# Side-chain substitutions in a nanobody directed at an ASCH domain

A surface that mixes aromatic rings, aliphatic side chains and exposed carboxylates poses a double problem. A binder must cover the nonpolar groups closely, yet compensate every polar group that it removes from water. The site considered here presents this mixture across the helices and loops of an ASCH domain-containing protein from Nostocales, and the binder is a 122-residue nanobody. All structures are computed, and each effect on binding is judged from the modelled complex rather than measured.

Target sequence: MKAISLWQPWASLIPLGMKQVETRHWSTRYKGDLLICSARRDNSSQETYFYEVVKPINPKLTYNDFPFGMAVAVVNLKNCLLMTNELISKQTSLEISLGLWEVGRYAWMFDNIRPIKPFEVIGRQGLFEVNFNG

Starting nanobody: QVQLQESGGGLVQAGGSLRLSCAVSGSDFRLLRVDWYRQAPGKQRELVASLILGIFTNYADSVKGRFTITRDNAKNTVYLQMNSLKPEDTAVYYCHALVAFDEESTYLEKYWGQGTQVTVSS

Computed backbone of the complex, before any changes:
Amino acid sequence: MKAISLWQPWASLIPLGMKQVETRHWSTRYKGDLLICSARRDNSSQETYFYEVVKPINPKLTYNDFPFGMAVAVVNLKNCLLMTNELISKQTSLEISLGLWEVGRYAWMFDNIRPIKPFEVIGRQGLFEVNFNG
Amino acid sequence: QVQLQESGGGLVQAGGSLRLSCAVSGSDFRLLRVDWYRQAPGKQRELVASLILGIFTNYADSVKGRFTITRDNAKNTVYLQMNSLKPEDTAVYYCHALVAFDEESTYLEKYWGQGTQVTVSS
């Protein structure tokens, strides 16, 4: 299965339903099942962002419950779209705040988001393969 | 760097209204969260209102329905509209902000304003 990595807490915001679009400076022609993985990186700024921004919106979460270095969801990658002023203007304020939305970047549009039991993944930069038949 | 400047405090009679402003100035920053705190004489500083990601609002129970936090995105200015003021609202009001200096939100800092006095007479 094709996979991408995100830093926590943003990786887990996808299976939590807060985040449905990933923003990147690069694109793919691939469509279909995509494995969402959390990177191993865990620093004080990620924890600050969680407690100051994420937790007030999701009071039952704790930072220590987030999986790091793991696959956390399967999504359907529906489209990878070039960002234009028109596309940006159609996004919710929440989606805008959770990514980097600038003309010339790419919006990776997800649907059919399926949380999974987390399992360890050695993450790579870009789009990579994981042996998983979800 | 970022600086916060509160304004709009003053003396008002009970039942009256005031609007506080928090102007956030600086370069190459994003506002992730803005809070209003207040501190009455002899009391601990308390959270009054929060605006998170410009969307989600939270209020202390003592001010719900009377106070409203809003943002002017064009000016990086956050407002606290205070209606139906009571003598127990008398305090110094402080603006507090969580700011990101990078696109990935990995360089975060917190800033306080100097405070503005609100006095509500009976």
């Amino acid at each position: 299965m094709k996979a991408i990595s995100l830093w926590q807490p943003w990786a887990s915001l996808i299976p939590l339903g807060m985040k449905q679009v990933e923003t990147r400076h690069w694109s793919t022609r691939y469509k279909g099942d995509l494995l969402i993985c959390s990177a191993r990186r865990d620093n004080s700024s990620q924890e600050t962002y969680f407690y100051e921004v994420v937790k007030p919106i999701n009071p039952k979460l704790t930072y220590n419950d987030f999986p790091f270095g793991m696959a956390v969801a399967v999504v359907n990658l529906k489209n990878c779209l070039l960002m234009t002023n028109e596309l940006i203007s159609k996004q919710t304020s929440l989606e805008i705040s959770l990514g980097l939305w600038e003309v010339g970047r790419y919006a990776w549009m997800f649907d059919n988001i399926r949380p999974i039991k987390p399992f360890e993944v050695i993450g790579r930069q870009g789009l990579f393969e994981v042996n998983f038949n979800g | 760097q970022v600086q916060l400047q509160e304004s709009g405090g003053g003396l008002v009679q009970a039942g009256g209204s005031l609007r506080l402003s928090c102007a956030v100035s600086g370069s190459d920053f994003r506002l992730l969260r803005v809070d209003w705190y207040r501190q009455a004489p002899g009391k601990q500083r308390e959270l009054v209102a929060s605006l998170i990601l410009g969307i989600f609002t939270n209020y202390a129970d003592s001010v719900k329905g009377r106070f409203t936090i809003t943002r002017d995105n064009a000016k990086n200015t956050v407002y606290l509209q205070m209606n139906s003021l009571k003598p127990e609202d008398t305090a110094v009001y402080y603006c507090h902000a969580l700011v990101a200096f990078d696109e990935e939100s990995t360089y975060l800092e917190k800033y306080w304003g100097q405070g503005t006095q609100v006095t509500v007479s009976s």

Residues are numbered sequentially along each chain, without an antibody numbering scheme. In the starting model, the nanobody's CDR2 lies against target helical residues Val53, Pro56, Ile57, Ser93, Leu94 and Ser97. CDR3 reaches target Trp7, Trp10 and the helix bearing Ser45 and Tyr49. Binder Arg33 of CDR1 and Lys110 of CDR3 both form salt bridges with target Glu52. Each trial modifies the working design, the best so far, and is compared with it.

## Trial 1: Ile52Leu/Leu53Tyr

Ile52Leu/Leu53Tyr, in CDR2, is expected to reduce affinity greatly. Both original side chains touch target Val53, with binder Ile52 also meeting target Pro56 and binder Leu53 meeting target Ser97. The variant has no reliable modelled position. Altered branching beside a bulky phenol may spoil the fit, but the two effects cannot be separated.

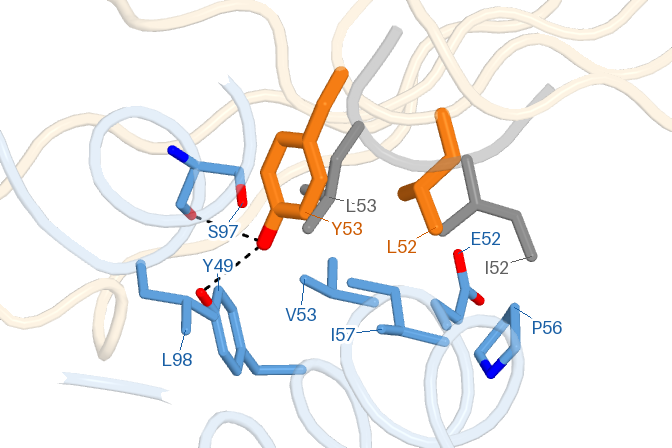
Ile52Leu and Leu53Tyr near target Val53, Pro56 and Ser97, with old side chains in gray, new ones in orange and target residues in blue. Throughout, dashed lines are the polar contacts of just the one model drawn; some don't hold up in repeat predictions, and the text doesn't count them.

## Trial 2: Arg33Asn/Ile52Val/Leu108Phe

With Arg33Asn/Ile52Val/Leu108Phe, one substitution in each CDR, predicted affinity is much lower. Binder Asn33 keeps the hydrogen bond to the backbone of target Glu52 but cannot form arginine's salt bridge. Binder Val52 adds a contact with target Ile57, while Phe108 exchanges target Thr48 for Trp10. The nanobody shifts, its Ser105 leaves target Trp10 and Tyr49, and its Asp35 approaches target Glu52. Trading charge attraction for repulsion plausibly contributes to the loss.

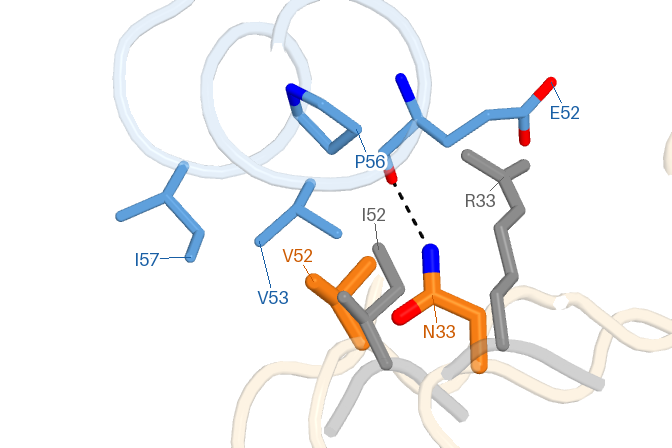
Ile52Val and Arg33Asn with target Glu52, Val53, Pro56 and Ile57.

## Trial 3: Leu32Phe

Leu32Phe, in CDR1, gives a predicted loss. The ring touches target Tyr49, as leucine does, but other contacts change. Binder Arg30 reaches target Gly99 and Leu100, and binder Asp28 nears the like-charged target Glu102. Meanwhile binder Ile55, Phe56 and Ser105 lose target Ser93, Leu94 and Tyr49, respectively. The larger side chain seems to be accommodated at the expense of the other loops.

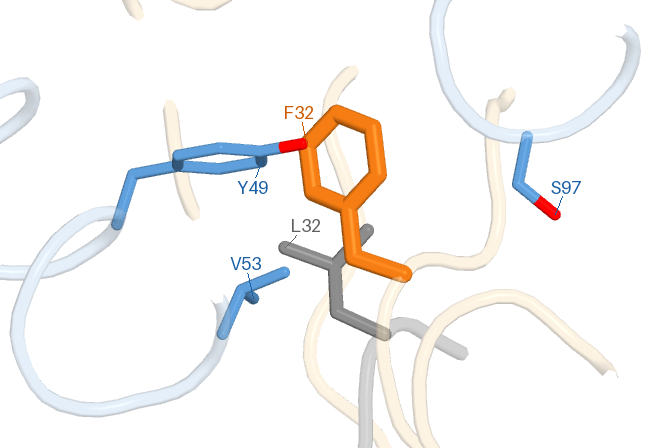
Leu32Phe with target Tyr49, Val53 and Ser97.

## Trial 4: Glu104Ile

The predicted effect of Glu104Ile, in CDR3, is positive. Both side chains rest against target Trp7, so no new contact explains the gain. In this background, a hydrocarbon may cover the indole at a lower desolvation cost than a carboxylate. Ile104 enters the working design.

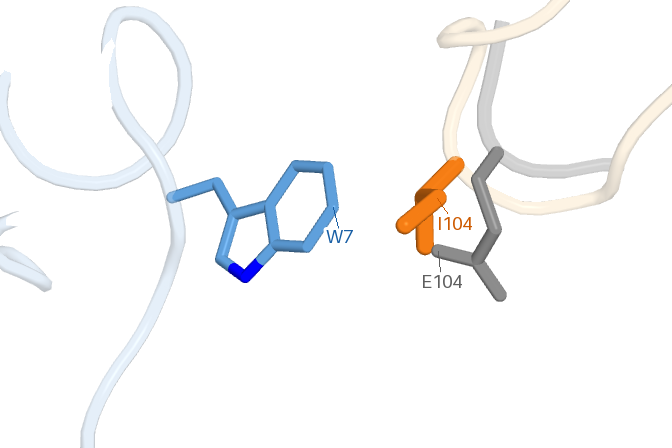
Glu104Ile beside target Trp7.

## Trial 5: Leu53Thr/Ile55Gly/Ser105Arg

Leu53Thr/Ile55Gly/Ser105Arg brings a large predicted loss. In the working design, binder Leu53 touches target Val53 and Ser97, Ile55 covers target Ser93 and Leu94, and Ser105 meets target Trp10 and Tyr49. The variant trims two nonpolar CDR2 side chains and adds a long cation to CDR3. Its placement is uncertain, leaving no contacts from which to identify a cause.

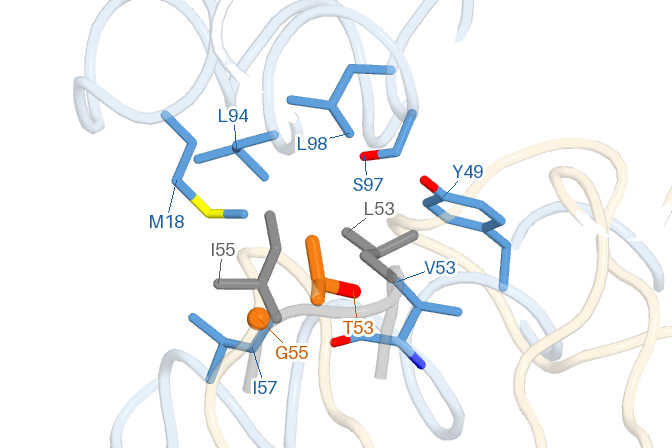
Leu53Thr and Ile55Gly, overlaid on the earlier design's pose, near target Val53, Leu94 and Ser97.

## Trial 6: Ile55Gly/Ile104Glu/Ser105Arg

For Ile55Gly/Ile104Glu/Ser105Arg, predicted affinity is far lower. Binder Leu53 is retained here, but the side chain facing target Ser93 and Leu94 is again removed, and two charges are placed where CDR3 meets target Trp7, Trp10 and Tyr49. No dependable complex emerges, so keeping Leu53 does not suffice to support these substitutions.

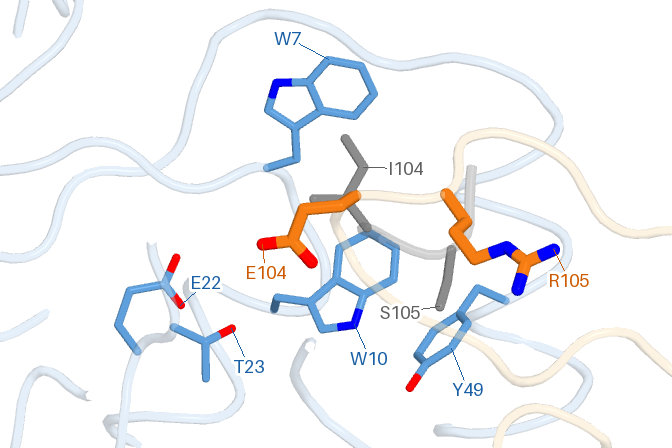
Ile104Glu and Ser105Arg, overlaid on the earlier design's pose, near target Trp7, Trp10 and Tyr49.

## Trial 7: Arg33Asn/Ile52Val/Ile104Arg

Arg33Asn/Ile52Val/Ile104Arg has a strongly negative predicted effect. It removes a cation paired with target Glu52, shortens a side chain lying against target Val53 and Pro56, and puts a charge where isoleucine meets target Trp7. The model settles on no clear binding geometry. The first two substitutions also occur in trial 2, which casts suspicion on that pair and leaves the effect of binder Arg104 unknown.

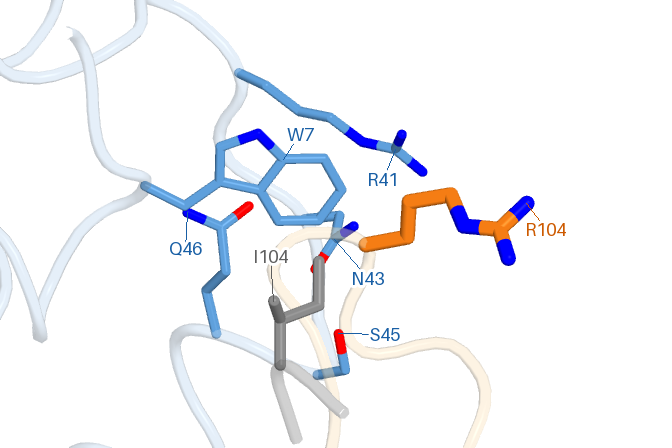
Ile104Arg, overlaid on the earlier design's pose, near target Trp7, Asn43 and Gln46.

## Trial 8: Leu98His

Leu98His, in the binder's CDR3, is expected to reduce affinity sharply. Histidine preserves leucine's contact with target Glu52 and adds a hydrogen bond to it, but binder Arg33 loses its salt bridge to the same residue. Binder Ile55 also leaves target Ser93, and binder Asp28 approaches target Glu102. New contacts from binder Arg30 to the target Gly99 backbone and from binder Leu32 to target Val53 do not compensate. The imidazole apparently displaces a more valuable partner of the carboxylate.

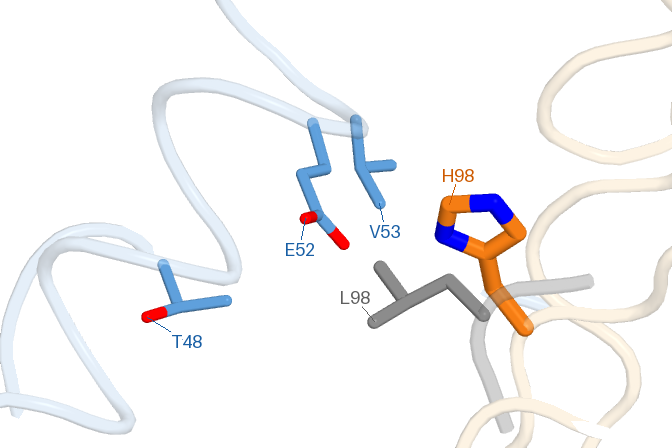
Leu98His with target Thr48, Glu52 and Val53.

## Trial 9: Ser105Arg

Ser105Arg alone leaves predicted affinity essentially unchanged. Arginine maintains serine's contacts with target Trp10 and Tyr49 and donates a hydrogen bond to the backbone of target Leu98, while binder Arg30 bonds to the backbone of target Gly99. The cost of desolvating and ordering these long side chains may offset the new bonds. The working design keeps Ser105.

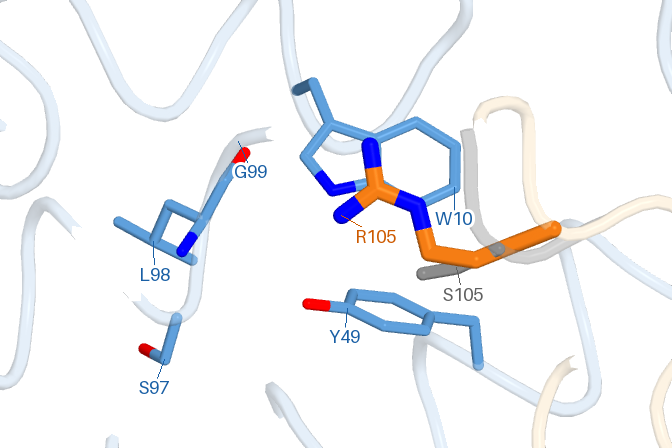
Ser105Arg with target Trp10, Tyr49, Leu98 and Gly99.

## Trial 10: Arg33Lys/Ile52Val/Leu108Val

Predicted affinity is lower with Arg33Lys/Ile52Val/Leu108Val. Binder Lys33 preserves the salt bridge to target Glu52 but loses the bond to its backbone. The two valines give up target Pro56 and Tyr49, respectively. Binder Val108 gains a backbone hydrogen bond to target Ser45 and binder Thr106 reaches target Trp10, but binder Asp35 again nears target Glu52. Each substitution conserves chemical class while losing a contact, suggesting that reach matters as well.

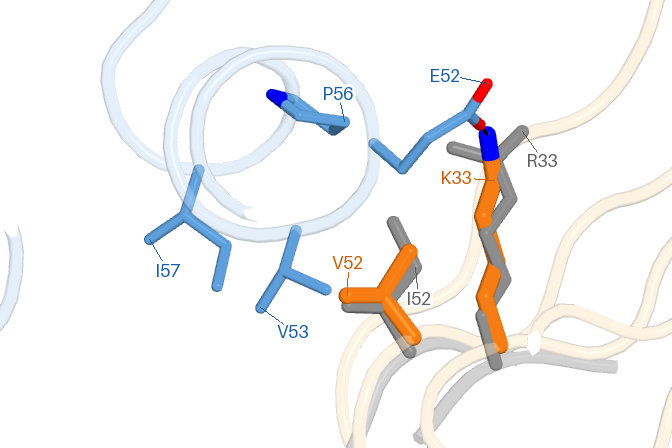
Ile52Val and Arg33Lys with target Glu52, Val53 and Pro56.

## Trial 11: Leu53Gln/Ile55Trp/Leu108Ser

A large predicted loss follows Leu53Gln/Ile55Trp/Leu108Ser, and the nanobody cannot be placed with confidence. An amide replaces the leucine beside target Val53, an indole replaces the isoleucine at target Ser93 and Leu94, and serine replaces the leucine spanning target Ser45, Thr48 and Tyr49. Lost nonpolar coverage and crowding are both possible causes.

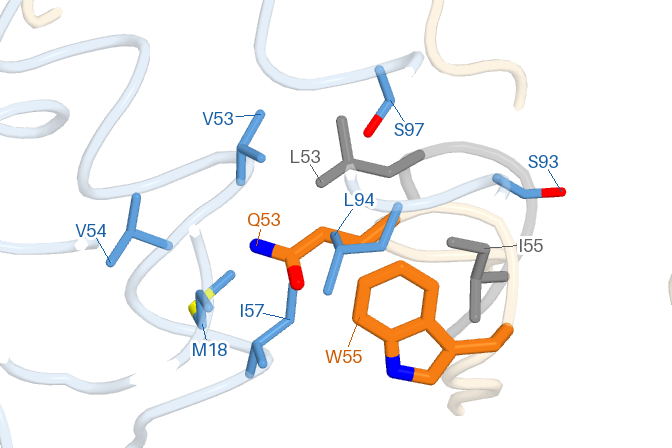
Leu53Gln and Ile55Trp, overlaid on the earlier design's pose, near target Val53, Ser93, Leu94 and Ser97.

## Trial 12: Leu32Val

Leu32Val is expected to reduce affinity substantially. Leucine reaches target Tyr49, whereas the shorter valine makes no persistent target contact and the nanobody changes position. Together with trial 3, this suggests a narrow size preference at binder position 32, with valine too short and phenylalanine too bulky.

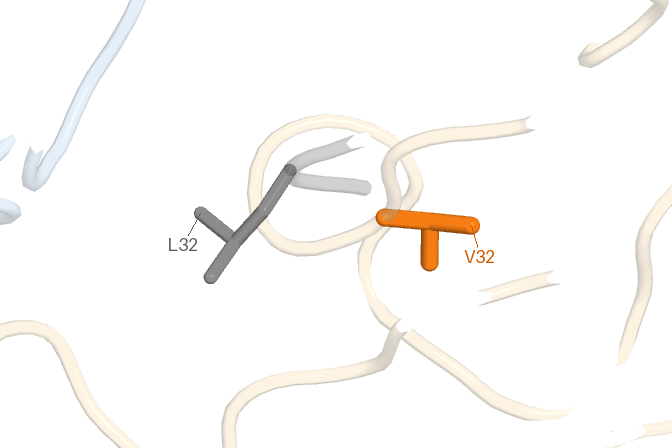
Leu32Val, with the old binder overlaid on the new pose and no target residue near enough to draw.

## Trial 13: Ile55Gly/Glu109Gly

The predicted effect of Ile55Gly/Glu109Gly is strongly negative. Binder Ile55 covers target Ser93 and Leu94, while Glu109 in CDR3 has no lasting contact with the target. The variant yields no trustworthy arrangement. Glycines in two loops could add flexibility as well as remove contact surface, although neither substitution is tested alone.

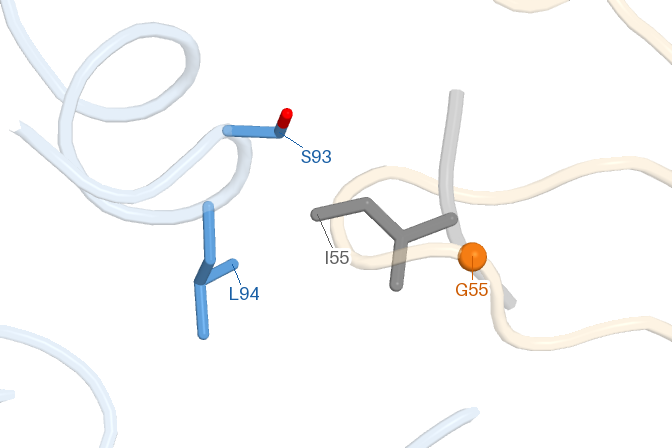
Ile55Gly, overlaid on the earlier design's pose, beside target Ser93 and Leu94.

## Trial 14: Leu53Val/Leu98Val

With Leu53Val/Leu98Val, predicted affinity is much lower. The binder's two leucines touch adjacent residues of one target helix, Val53 and Glu52, and the first also meets target Ser97. Valine is shorter and branches nearer the backbone, so it may fit poorly at either position. The modelled complex is too uncertain to show which.

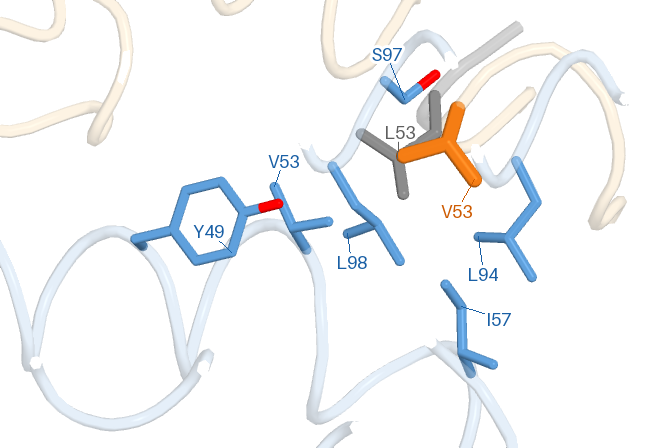
Leu53Val with target Val53, Ile57, Leu94 and Ser97.

## Trial 15: Leu53Thr/Ile104Glu/Ser105Arg

Leu53Thr/Ile104Glu/Ser105Arg is expected to enhance affinity. Binder Thr53 gives up target Val53 but hydrogen-bonds to target Ser97, and the restored Glu104 still touches target Trp7. Binder Arg105 lies against target Trp10, Tyr49 and Gly99, with hydrogen bonds to Tyr49 and the backbones of target Leu98 and Gly99. Binder Arg30 gains a contact with target Leu100 and a salt bridge to target Glu102.

This polar network appears to outweigh the separation of binder Ile55 from target Leu94 and the approach of binder Asp35 to target Glu52. Since Ser105Arg alone is neutral and position 104 earlier favors isoleucine, the gain belongs to the combination. All three substitutions are carried forward.

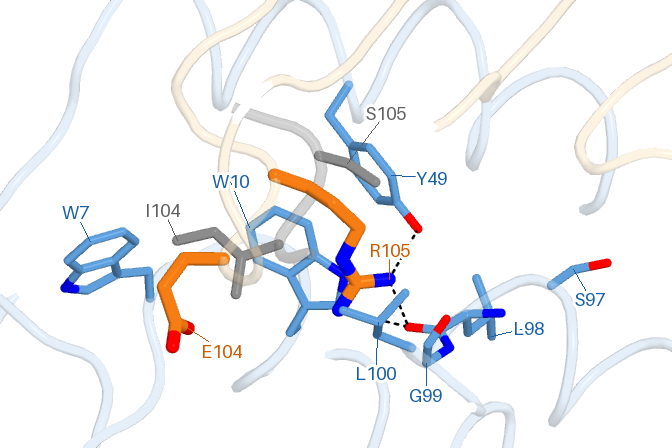
Ser105Arg and Ile104Glu with target Trp7, Trp10, Tyr49, Leu98 and Gly99.

## Trial 16: Leu31Ile/Ile55Gly

Leu31Ile/Ile55Gly gives a predicted gain. Binder position 31, in CDR1, makes no sustained target contact before or after. Ile55, by now against target Ser93 and Ile96, loses those contacts on becoming glycine. Binder Thr53 trades its earlier contacts with target Ser97 for a backbone hydrogen bond to it, and the backbones of binder Gly54 and Thr106 bond to target Ser93 and Asn43, respectively.

Glycine may let the CDR2 main chain settle against the helix in this background. It accompanies large predicted losses in trials 5, 6 and 13, however, and the contribution of Ile31 is not isolated. Both substitutions join the working design.

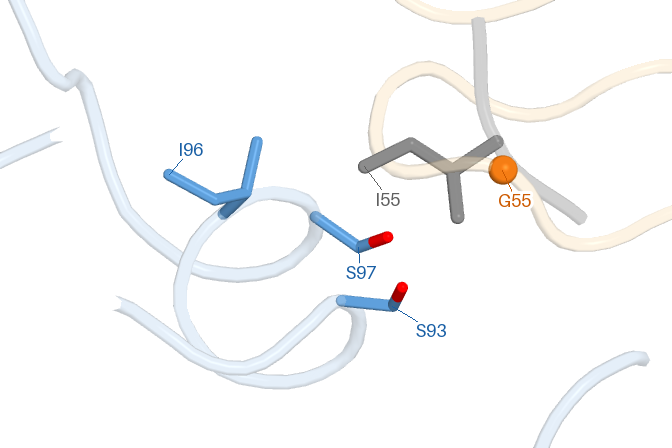
Ile55Gly with target Ser93, Ile96 and Ser97.

## Trial 17: Thr106Phe

For Thr106Phe, in CDR3, the predicted effect is negative. Threonine touches target Trp7, Trp10 and Gln46, and its backbone bonds to target Asn43. Phenylalanine keeps both tryptophans and reaches target Ser45 and Tyr49, but loses Gln46 and the hydrogen bond. The extra aromatic surface seemingly fails to repay that loss, and Thr106 stays.

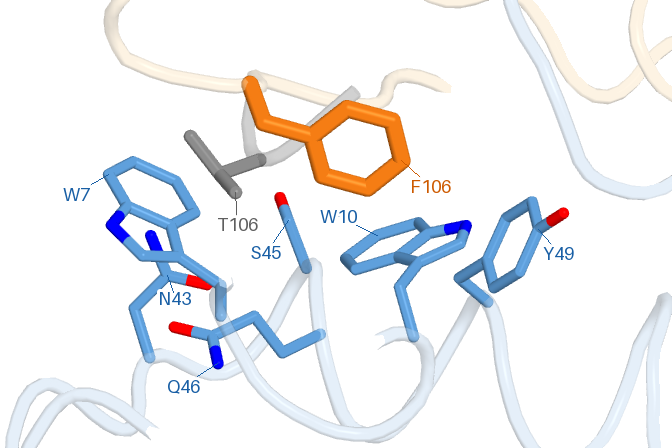
Thr106Phe with target Trp7, Trp10, Asn43, Gln46 and Tyr49.

## The resulting design and the preferences of the site

The best design is that of trial 16, which differs from the start by Leu31Ile/Leu53Thr/Ile55Gly/Ser105Arg. Its interface is modelled with confidence, and its predicted affinity is far higher than that of the starting nanobody.

Final nanobody: QVQLQESGGGLVQAGGSLRLSCAVSGSDFRILRVDWYRQAPGKQRELVASLITGGFTNYADSVKGRFTITRDNAKNTVYLQMNSLKPEDTAVYYCHALVAFDEERTYLEKYWGQGTQVTVSS

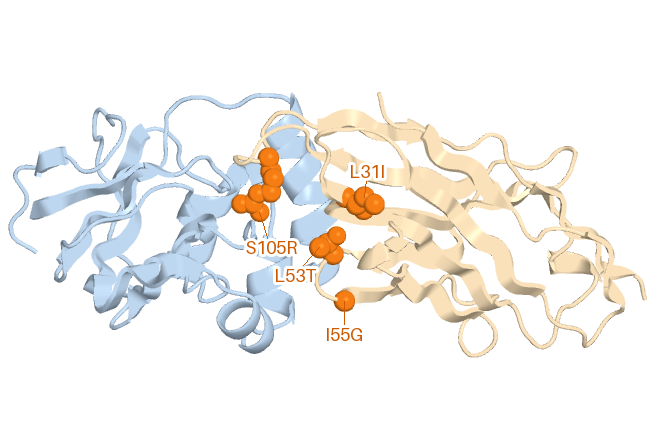
The whole final complex, with the target in pale blue, the binder in pale orange and side chains that differ from the start as orange spheres.

The predictions favor cations around target Glu52: binder Arg33, which bonds to both its carboxylate and its backbone, and Lys110, with a nonpolar Leu98 alongside. Further salt bridges join binder Arg30 to target Glu102 and binder Glu103 to target Arg105. Binder Asp35 and Glu103 remain near target carboxylates, and their replacement is untested.

On the helices, the models favor closely sized hydrophobic groups. Binder Leu32 and Leu108 meet target Tyr49, binder Ile52 covers target Val53 and Pro56, and binder Phe56 covers target Ile57 and Leu94. Of these, only position 32 is varied alone. Near target Ser93 and Ser97, backbone hydrogen bonds from a CDR2 bearing Thr53 and Gly55 are favored, but only in the company of the other final residues. Around the target's tryptophans, binder position 104 accepts isoleucine or glutamate depending on context, Arg105 reaches the backbone of target Leu98 and Gly99, and position 106 suits the compact threonine.

The predictions argue against resizing binder Leu32, placing an aromatic ring at 106, or introducing a residue that competes with Arg33 for target Glu52. They also caution against assuming that a substitution keeps its effect when the rest of the binder changes.